# Substitutions in a nanobody against a peptidylprolyl isomerase

The target is a eukaryotic peptidylprolyl isomerase.

Target sequence: MIRGHFPVHQRPPVSLPWPHPCVVKTYYSTMGVTIEKITSGDGVNFPKKGDKVTIHYVGTLKADGKKFDSSRDRNEPFETKIGVGKVIRGWDEGVPQLSLGEKARLIITSDYGYGGGGYPPVIPAHADLIFEVELLKIN

Starting nanobody, numbered sequentially rather than by an antibody scheme: QLQLVESGGGLVQAGGSMRLSCAASGSIAGSVMGWHRQAPGKQRELVAAIARDLTYVDDSVKGRFTISRDNTKNTVYLQMNSLKVEDTAVYYCARRGNPLQKGGDYWGQGTQVTVSS

Backbone model:
């Protein structure tokens, strides 16, 4: 009884024990940004400090899921230099951990985002943020 | 280069009303626009902001101040009612940069609002 694969007519993970499952530690980090992989990248090409990255993203507030910004809505990928303070700290530290082609969710605490000031009216004070990002191009 | 020009400031008695205008030299339709103020000896603080149909008004002026805009005139307004002496400050219009990127804010020169008792 264990590790959790599911027949077609689903019943839940039902009455319970172990591995062990499954503590998938998707807990948000107190280090400011936590990465949840959605789609693997190439596993070899990672942005370095100062690289230009091209990214599609959707930004939402963690508290209620409201979207505050999206490059996909504009149908125009976002380009920036990474690791050099041109974007919020959660991106500068999170994006270099993605390989080319990776799609991931960046969970960003407010102090790595917009802090106590927010970006009103779209991002309130002390807001934790979730960015679903796709690394399309490096340089 | 985008320029923001504030107008409508001046002297007003407590309890009075005043409307500030901020004319932009270019389109503001897709931007977050804001009004900030700086009272003597204090840090500049956000008073109100507008993005599309969303507005923010600071708690200290909630119910008294209203932000609005007219995209056809590229103008942002701050309607100030029930003015108090503590509302005395230089008021600055701002266009905020992209929320994701740091920097890129544009600021007006400011307009003085003085509320007399």
């Amino acid at each position: 009884m264990i590790r959790g694969h599911f027949p077609v007519h689903q019943r839940p993970p039902v009455s319970l024990p172990w591995p062990h499952p499954c503590v998938v530690k998707t807990y948000y980090s107190t280090m400011g940004v936590t990465i949840e992989k959605i789609t693997s990248g190439d596993g070899v090409n990672f942005p370095k400090k100062g690289d230009k990255v091209t990214i599609h993203y959707v930004g939402t507030l963690k508290a209620d899921g409201k979207k505050f910004d999206s490059s996909r809505d504009r149908n125009e990928p976002f380009e920036t230099k990474i690791g050099v303070g041109k974007v919020i700290r959660g991106w500068d530290e999170g994006v270099p951990q993605l390989s080319l082609g990776e799609k991931a969710r960046l969970i960003i605490t407010s102090d790595y985002g917009y802090g106590g000031g927010g970006y009103p009216p779209v991002i309130p004070a002390h807001a934790d943020l979730i960015f679903e990002v796709e690394l399309l191009k490096i340089n | 280069q985008l320029q923001l020009v504030e107008s409508g400031g001046g002297l007003v008695q407590a309890g009075g009303s005043m409307r500030l205008s901020c004319a932009a030299s270019g389109s503001i339709a897709g931007s977050v626009m804001g009004w900030h103020r700086q009272a003597p000896g204090k840090q500049r603080e956000l008073v109100a902001a507008i993005a599309r149909d969303l507005t923010y008004v600071d708690d200290s002026v909630k119910g008294r101040f209203t932000i609005s805009r007219d995209n056809t005139k590229n103008t942002v307004y701050l309607q100030m009612n029930s003015l108090k002496v503590e509302d005395t400050a230089v008021y600055y219009c701002a266009r905020r940069g992209n929320p994701l990127q740091k920097g890129g804010d544009y600021w007006g020169q400011g307009t003085q609002v003085t509320v007399s008792s």

All structures and outcomes here are computed predictions, not laboratory measurements.

## Step 1: Leu54Phe and Leu100Gly

Predicted affinity with Leu54Phe and Leu100Gly is severely compromised. In the starting binder, CDR2 Leu54 rests on target Pro121. CDR3 Leu100 fills a pocket of target Tyr57, Phe78, Val87, Ile88, Trp91 and Phe131, while its backbone hydrogen-bonds to target Ile88 and Tyr114. The variant cannot be placed reliably. Emptying that hydrophobic pocket is the likelier cause, though the substitutions are not separated.

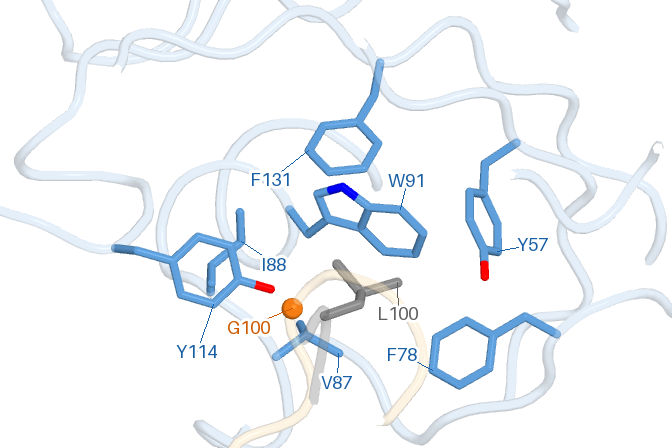
Leu100Gly, with the old residue gray and the new orange, among blue target residues including Tyr57, Phe78 and Trp91. Each close-up shows one of several predicted models, with close polar atoms joined by dashes; the text counts only contacts that most of the models share.

## Step 2: Gln101Tyr and Lys102Asp

Introduced into the working design, Gln101Tyr and Lys102Asp produce a predicted loss in binding. In CDR3, Gln101 lies against target Phe78, while Lys102 pairs backbones with target Lys86 and touches Val87. The variant has no trustworthy pose, so there are no new contacts to explain the loss.

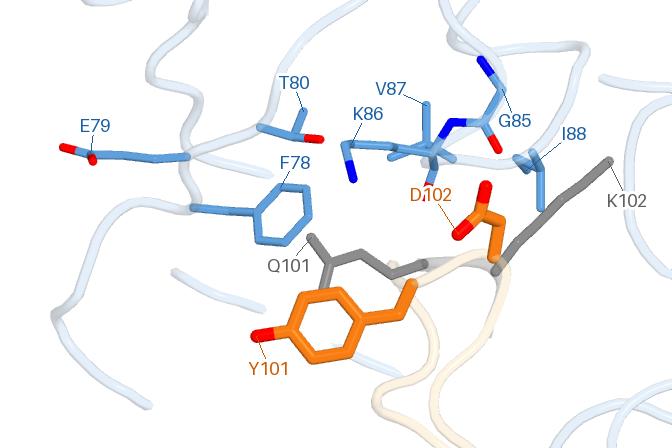
Gln101Tyr and Lys102Asp, laid onto the earlier pose beside target Phe78, Lys86 and Val87.

## Step 3: Thr55Met

For the Thr55Met variant, we'd expect binding on par with the working design's. Either side chain at this CDR2 position only grazes target Pro121, so methionine's extra length apparently finds little to bury. Thr55 stays.

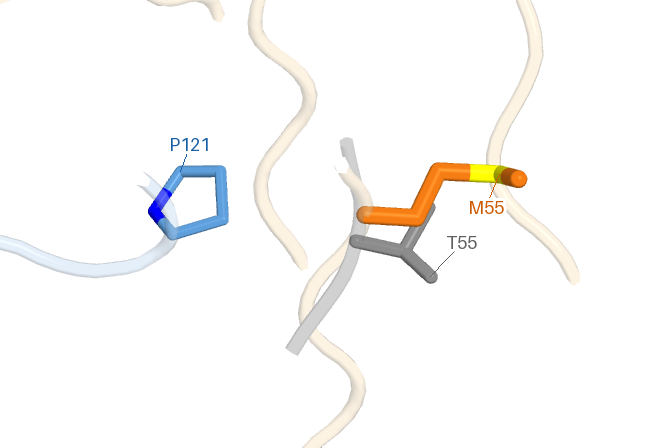
Thr55Met near target Pro121.

## Step 4: Val32Ile

Val32Ile is likely an improvement. In CDR1, valine contacts target Tyr119; isoleucine keeps that contact and also reaches target Val122. Binder Arg96 gains a hydrogen bond to the backbone of target Pro120. One extra carbon seems to improve the fit against this largely nonpolar loop, and Ile32 is carried forward.

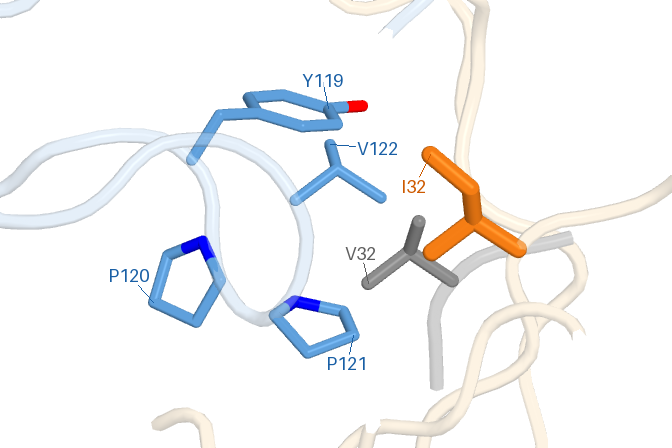
Val32Ile beside target Tyr119, Pro120, Pro121 and Val122.

## Step 5: Thr55Ser and Pro99Leu

Modelled affinity with Thr55Ser and Pro99Leu is essentially unaltered. Binder position 55 still just brushes target Pro121. In CDR3, Leu99 keeps proline's contacts with target Tyr114 and Tyr119 and adds Phe68, Asp69 and Ile123. However, binder Arg96 and Leu100 each lose a hydrogen bond, which may cancel the added packing. Neither substitution is kept.

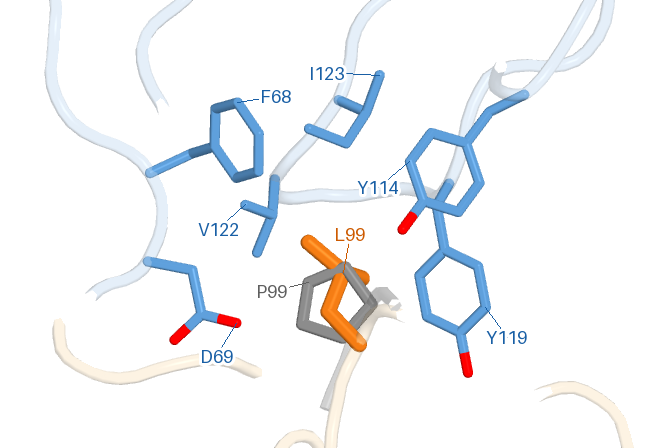
Pro99Leu among target Phe68, Asp69, Tyr114, Tyr119 and Ile123.

## Step 6: Asn98Ile

In the working design, Asn98Ile produces a computed gain in binding. The CDR3 asparagine makes only glancing contacts, whereas isoleucine settles against target Phe68, Asp69, Tyr119 and Phe131, a mostly aromatic surface that plausibly prefers a nonpolar partner.

The pose also shifts. Binder Arg95 forms a salt bridge with target Glu76, though it also nears the like-charged target Arg74, which now hydrogen-bonds to the backbone of binder Gly30. Binder Leu46, Arg96 and Gly97 give up contacts with target Tyr119 or Pro120. Ile98 is carried forward.

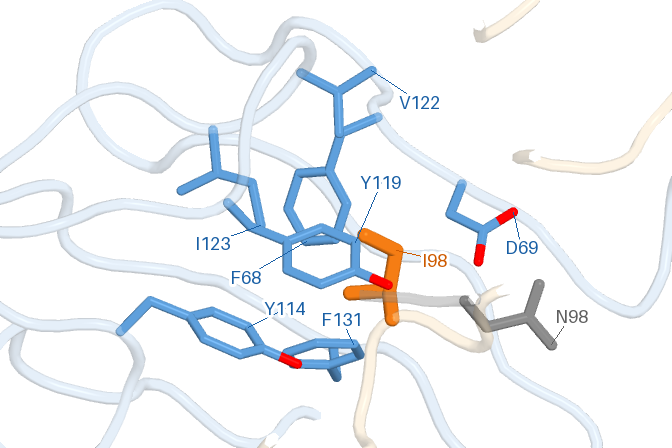
Asn98Ile among target Phe68, Asp69, Tyr119 and Phe131.

## Step 7: Gly103Trp

With Gly103Trp, we'd expect weaker binding than the working design's. The CDR3 glycine skims target Tyr119, while tryptophan leans on target Lys86 and the pose moves again. Contacts with target Pro120 and Val122 return, but the salt bridge to Glu76 and the hydrogen bond to Arg74 disappear. The bulky ring may force a poorer arrangement, and Gly103 stays.

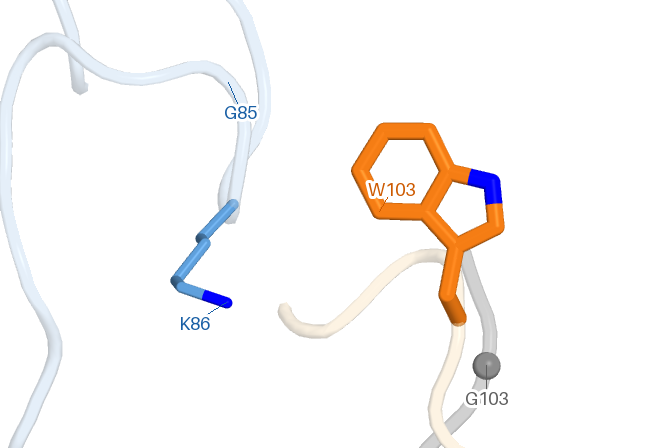
Gly103Trp beside target Gly85 and Lys86.

## Step 8: Gly97Asn and Gln101Arg

The CDR3 pair Gly97Asn and Gln101Arg is likely an improvement. Binder position 97 is only lightly engaged before and after. Binder Gln101 by now pairs backbones with target Lys86 and touches Val87, the job Lys102 once did, and arginine does the same. Binder Arg96 switches to its backbone to hydrogen-bond with target Tyr119. These small differences do not explain the gain or assign credit. Both substitutions are carried forward.

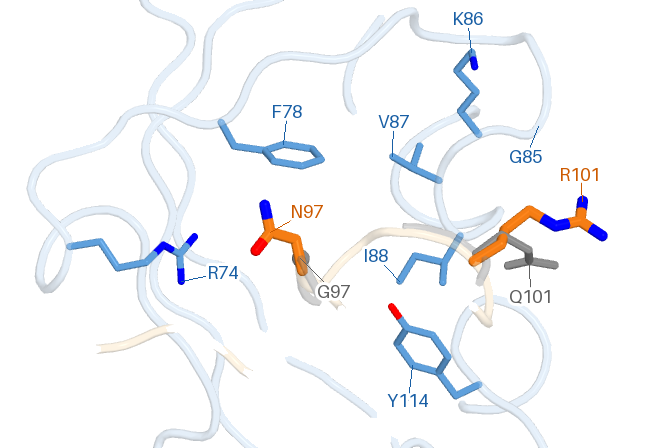
Gly97Asn and Gln101Arg with target Arg74, Phe78, Lys86 and Val87.

## Step 9: Gly30Tyr, Ile98Pro and Pro99Val

Predicted affinity with Gly30Tyr, Ile98Pro and Pro99Val is improved. In CDR1, Tyr30 turns a marginal contact into packing on target Asp73 and a backbone hydrogen bond to Arg74. Binder Pro98 touches less than isoleucine did but holds on to target Phe68, Asp69 and Tyr119, and its backbone hydrogen bond moves from target Tyr57 to Tyr114.

Binder Pro99 already sits in the pocket first occupied by Leu100, so the loop has slipped by one residue, probably in step 6. Val99 inherits that seat and the backbone pairing with target Ile88. Binder Asn97 gains hydrogen bonds to target Tyr57 and Tyr119. A better-seated loop may underlie the gain, though no substitution is isolated. All three are carried forward.

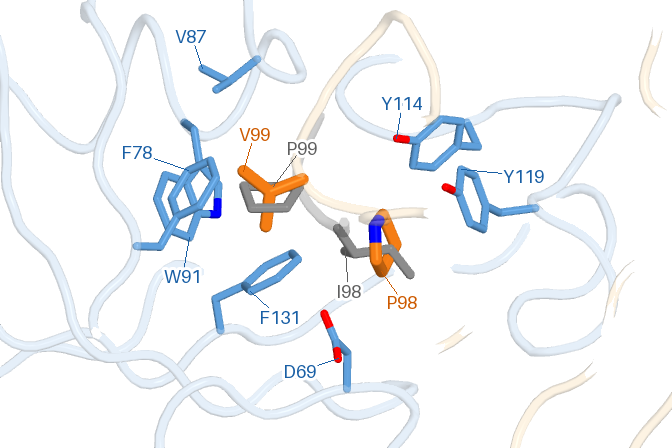
Ile98Pro and Pro99Val among target Asp69, Phe78, Trp91, Tyr114 and Phe131.

## Step 10: Arg96Trp and Val99Ile

Added to the working design, Arg96Trp and Val99Ile produce a large predicted loss in binding. In CDR3, Trp96 lies on target Tyr119 as arginine did, and Ile99 keeps valine's pocket contacts. Yet binder Asn97 loses its hydrogen bond to target Tyr57, and Gly103 loses one to target Tyr119. Extra bulk at either position may unseat the neighbouring residues.

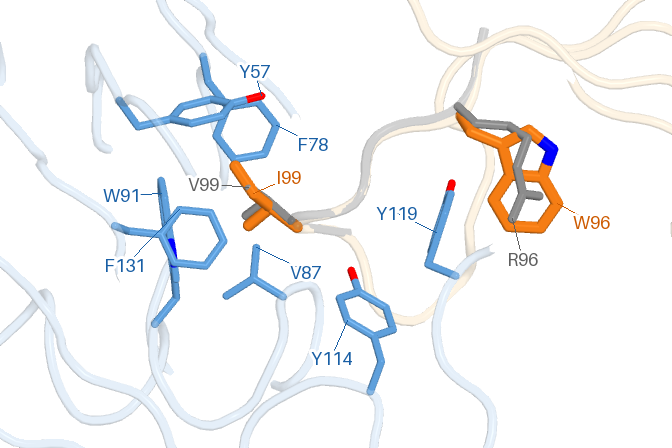
Arg96Trp and Val99Ile with target Tyr57, Phe78, Trp91 and Tyr119.

## Step 11: Tyr30Arg, Ser31Ile and Tyr56Arg

For Tyr30Arg, Ser31Ile and Tyr56Arg together, we'd expect much weaker binding. Binder Arg30 still touches target Asp73 but loses the backbone hydrogen bond to Arg74, which binder Ile31 contacts more closely than serine did. In CDR2, Arg56 stays on target Pro120 and Pro121. Added positive charge near target Arg74 could be costly, as could removing an aromatic ring from the prolines.

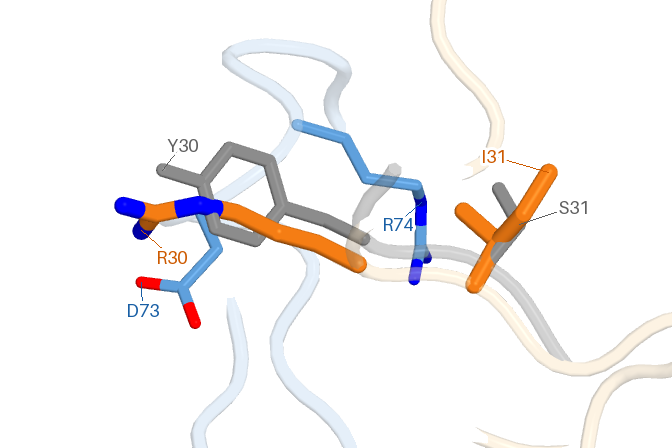
Tyr30Arg and Ser31Ile beside target Asp73 and Arg74.

## Step 12: Asn97Gly

Asn97Gly is likely a major setback. Glycine preserves the backbone hydrogen bond to target Tyr119 but cannot make the side-chain bond to target Tyr57. Binder Tyr30 also loses its bond to target Arg74, and Pro98 moves from target Phe68 to Phe78. This lone reversion suggests that asparagine now anchors the loop, with glycine's flexibility perhaps adding to the cost.

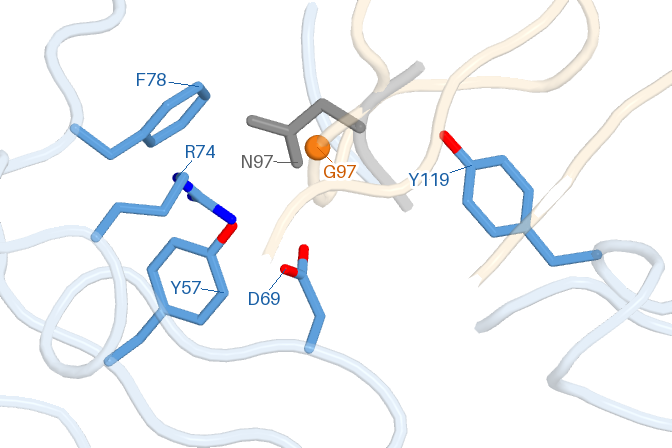
Asn97Gly with target Tyr57, Arg74, Phe78 and Tyr119.

## Step 13: Val99Phe and Arg101Lys

Computed affinity with Val99Phe and Arg101Lys falls sharply. Binder Phe99 remains in the pocket and gains a backbone hydrogen bond to target Tyr114, but no longer touches Tyr57. Binder Lys101 retains the backbone pairing, yet lacks arginine's packing on target Gly85 and Lys86 and its hydrogen bond to the Val87 backbone. The ring may fit poorly, or charge alone may not replace the guanidinium group.

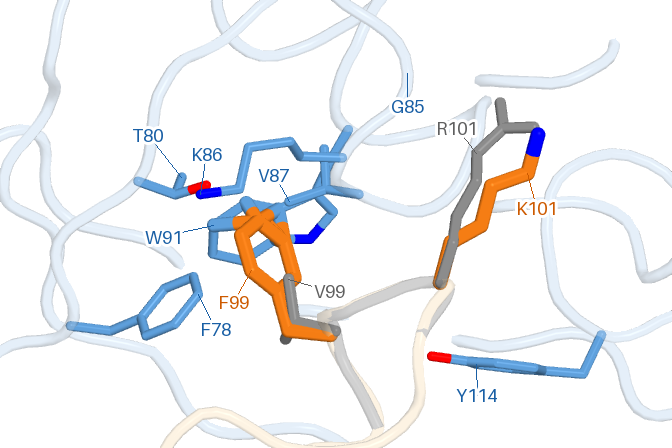
Val99Phe and Arg101Lys among target Phe78, Gly85, Lys86, Val87 and Trp91.

## Step 14: Leu54Asp, Arg96Tyr and Val99Pro

Placed in the working design, Leu54Asp, Arg96Tyr and Val99Pro produce a modelled loss in binding. Binder Asp54 keeps target Pro121 and adds a salt bridge to Lys66, while binder Tyr96 stays on target Tyr119. In the pocket, Pro99 loses valine's contact with target Val87. That loss, or the stiffness of consecutive prolines, may outweigh the new salt bridge.

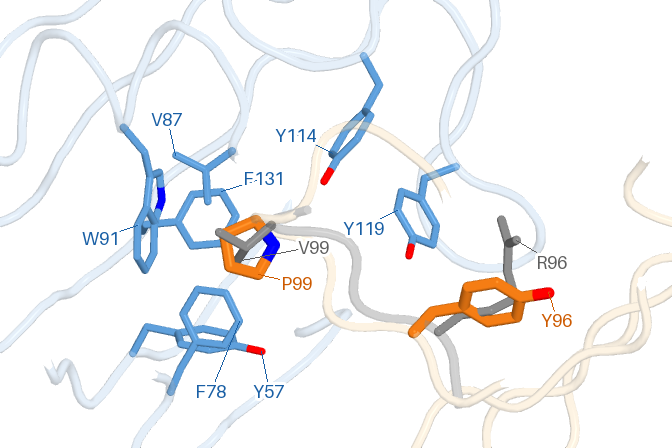
Arg96Tyr and Val99Pro with target Phe78, Val87, Trp91 and Tyr119.

## Step 15: Asn97Phe and Leu100Glu

With Asn97Phe and Leu100Glu, we'd expect far weaker binding than the working design's. Binder Phe97 trades the hydrogen bonds to target Tyr57 and Tyr119 for packing on Arg74 and Phe78. Binder Glu100 puts a charge against target Phe78 and loses leucine's backbone bond to Tyr114. Either could hurt, and the first echoes step 12.

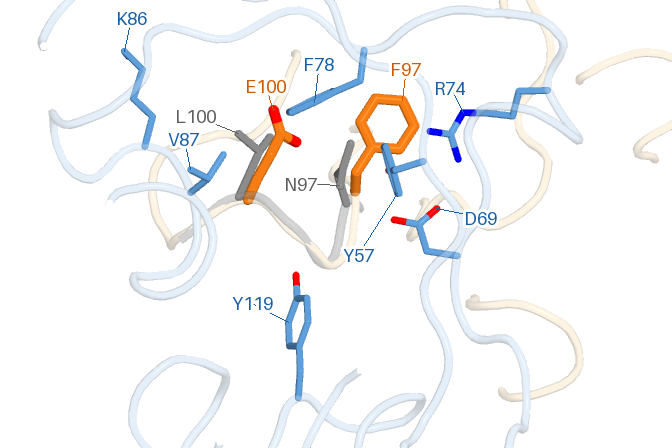
Asn97Phe and Leu100Glu among target Tyr57, Arg74, Phe78 and Tyr119.

## Step 16: Ala51Trp, Leu54Met and Val99Trp

Combining Ala51Trp, Leu54Met and Val99Trp is likely a large setback. In CDR2, Trp51 reaches target Lys67, Phe68 and Val122, where alanine made little contact, and Met54 stays on target Pro121. Binder Trp99 occupies the pocket but loses target Val87, and the bond from binder Asn97 to target Tyr57 breaks. Crowding by either tryptophan is a plausible cause.

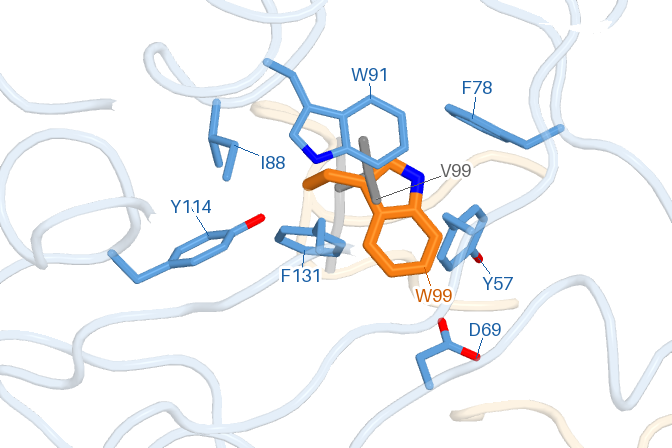
Val99Trp among target Tyr57, Phe78, Ile88, Trp91 and Phe131.

## Step 17: Arg96Gln

Predicted affinity with Arg96Gln is about the same. Glutamine maintains the packing on target Tyr119 and adds a hydrogen bond to it, so the binder's positive charge here appears dispensable. Arg96 stays.

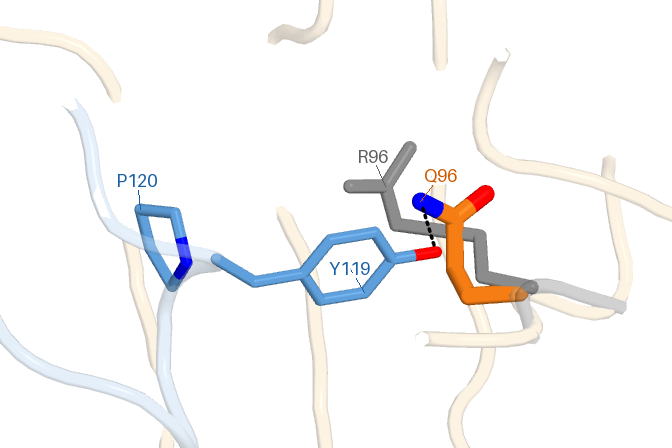
Arg96Gln beside target Tyr119 and Pro120.

## What this target wants from a binder

The best design is the one from step 9, predicted to bind far better than the start. It carries Gly30Tyr, Val32Ile, Gly97Asn, Asn98Pro, Pro99Val and Gln101Arg, and its interface is modelled with confidence.

Final sequence: QLQLVESGGGLVQAGGSMRLSCAASGSIAYSIMGWHRQAPGKQRELVAAIARDLTYVDDSVKGRFTISRDNTKNTVYLQMNSLKVEDTAVYYCARRNPVLRKGGDYWGQGTQVTVSS

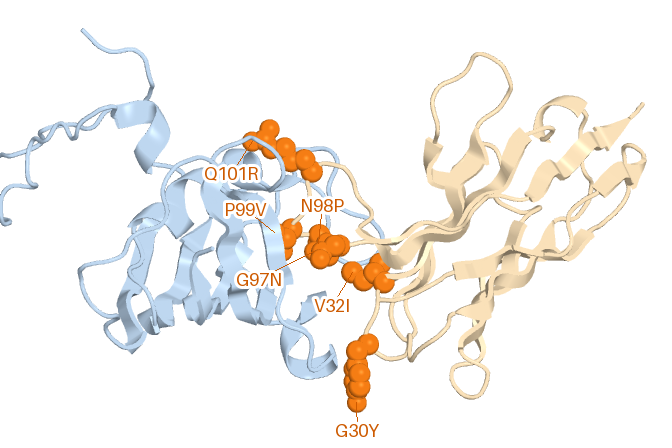
The final complex, with the target pale blue, the binder pale orange and side chains that differ from the start as orange spheres.

The predictions favor a CDR3 that seats a compact hydrophobic residue, here Val99, in the pocket of target Tyr57, Phe78, Val87, Trp91 and Phe131 while pairing backbones with Ile88. Around it, they favor Asn97 hydrogen-bonding to target Tyr57, a nonpolar residue at 98 against target Phe68 and Tyr119, Leu100 on target Phe78, and Arg101 along target Gly85 to Val87. At the edges, binder Tyr30 meets target Asp73 and Arg74, Ile32 meets target Val122, Tyr56 covers the target's Pro120 and Pro121, and Arg95 pairs with target Glu76.

Binder position 55 tolerates change, and 96 accepts glutamine. The predictions disfavor removing Asn97 or putting tryptophan at 103. Variants of the final design with larger residues at 99, glutamate at 100, or arginines at 30 and 56 also fare poorly, although those substitutions were only tried in combinations.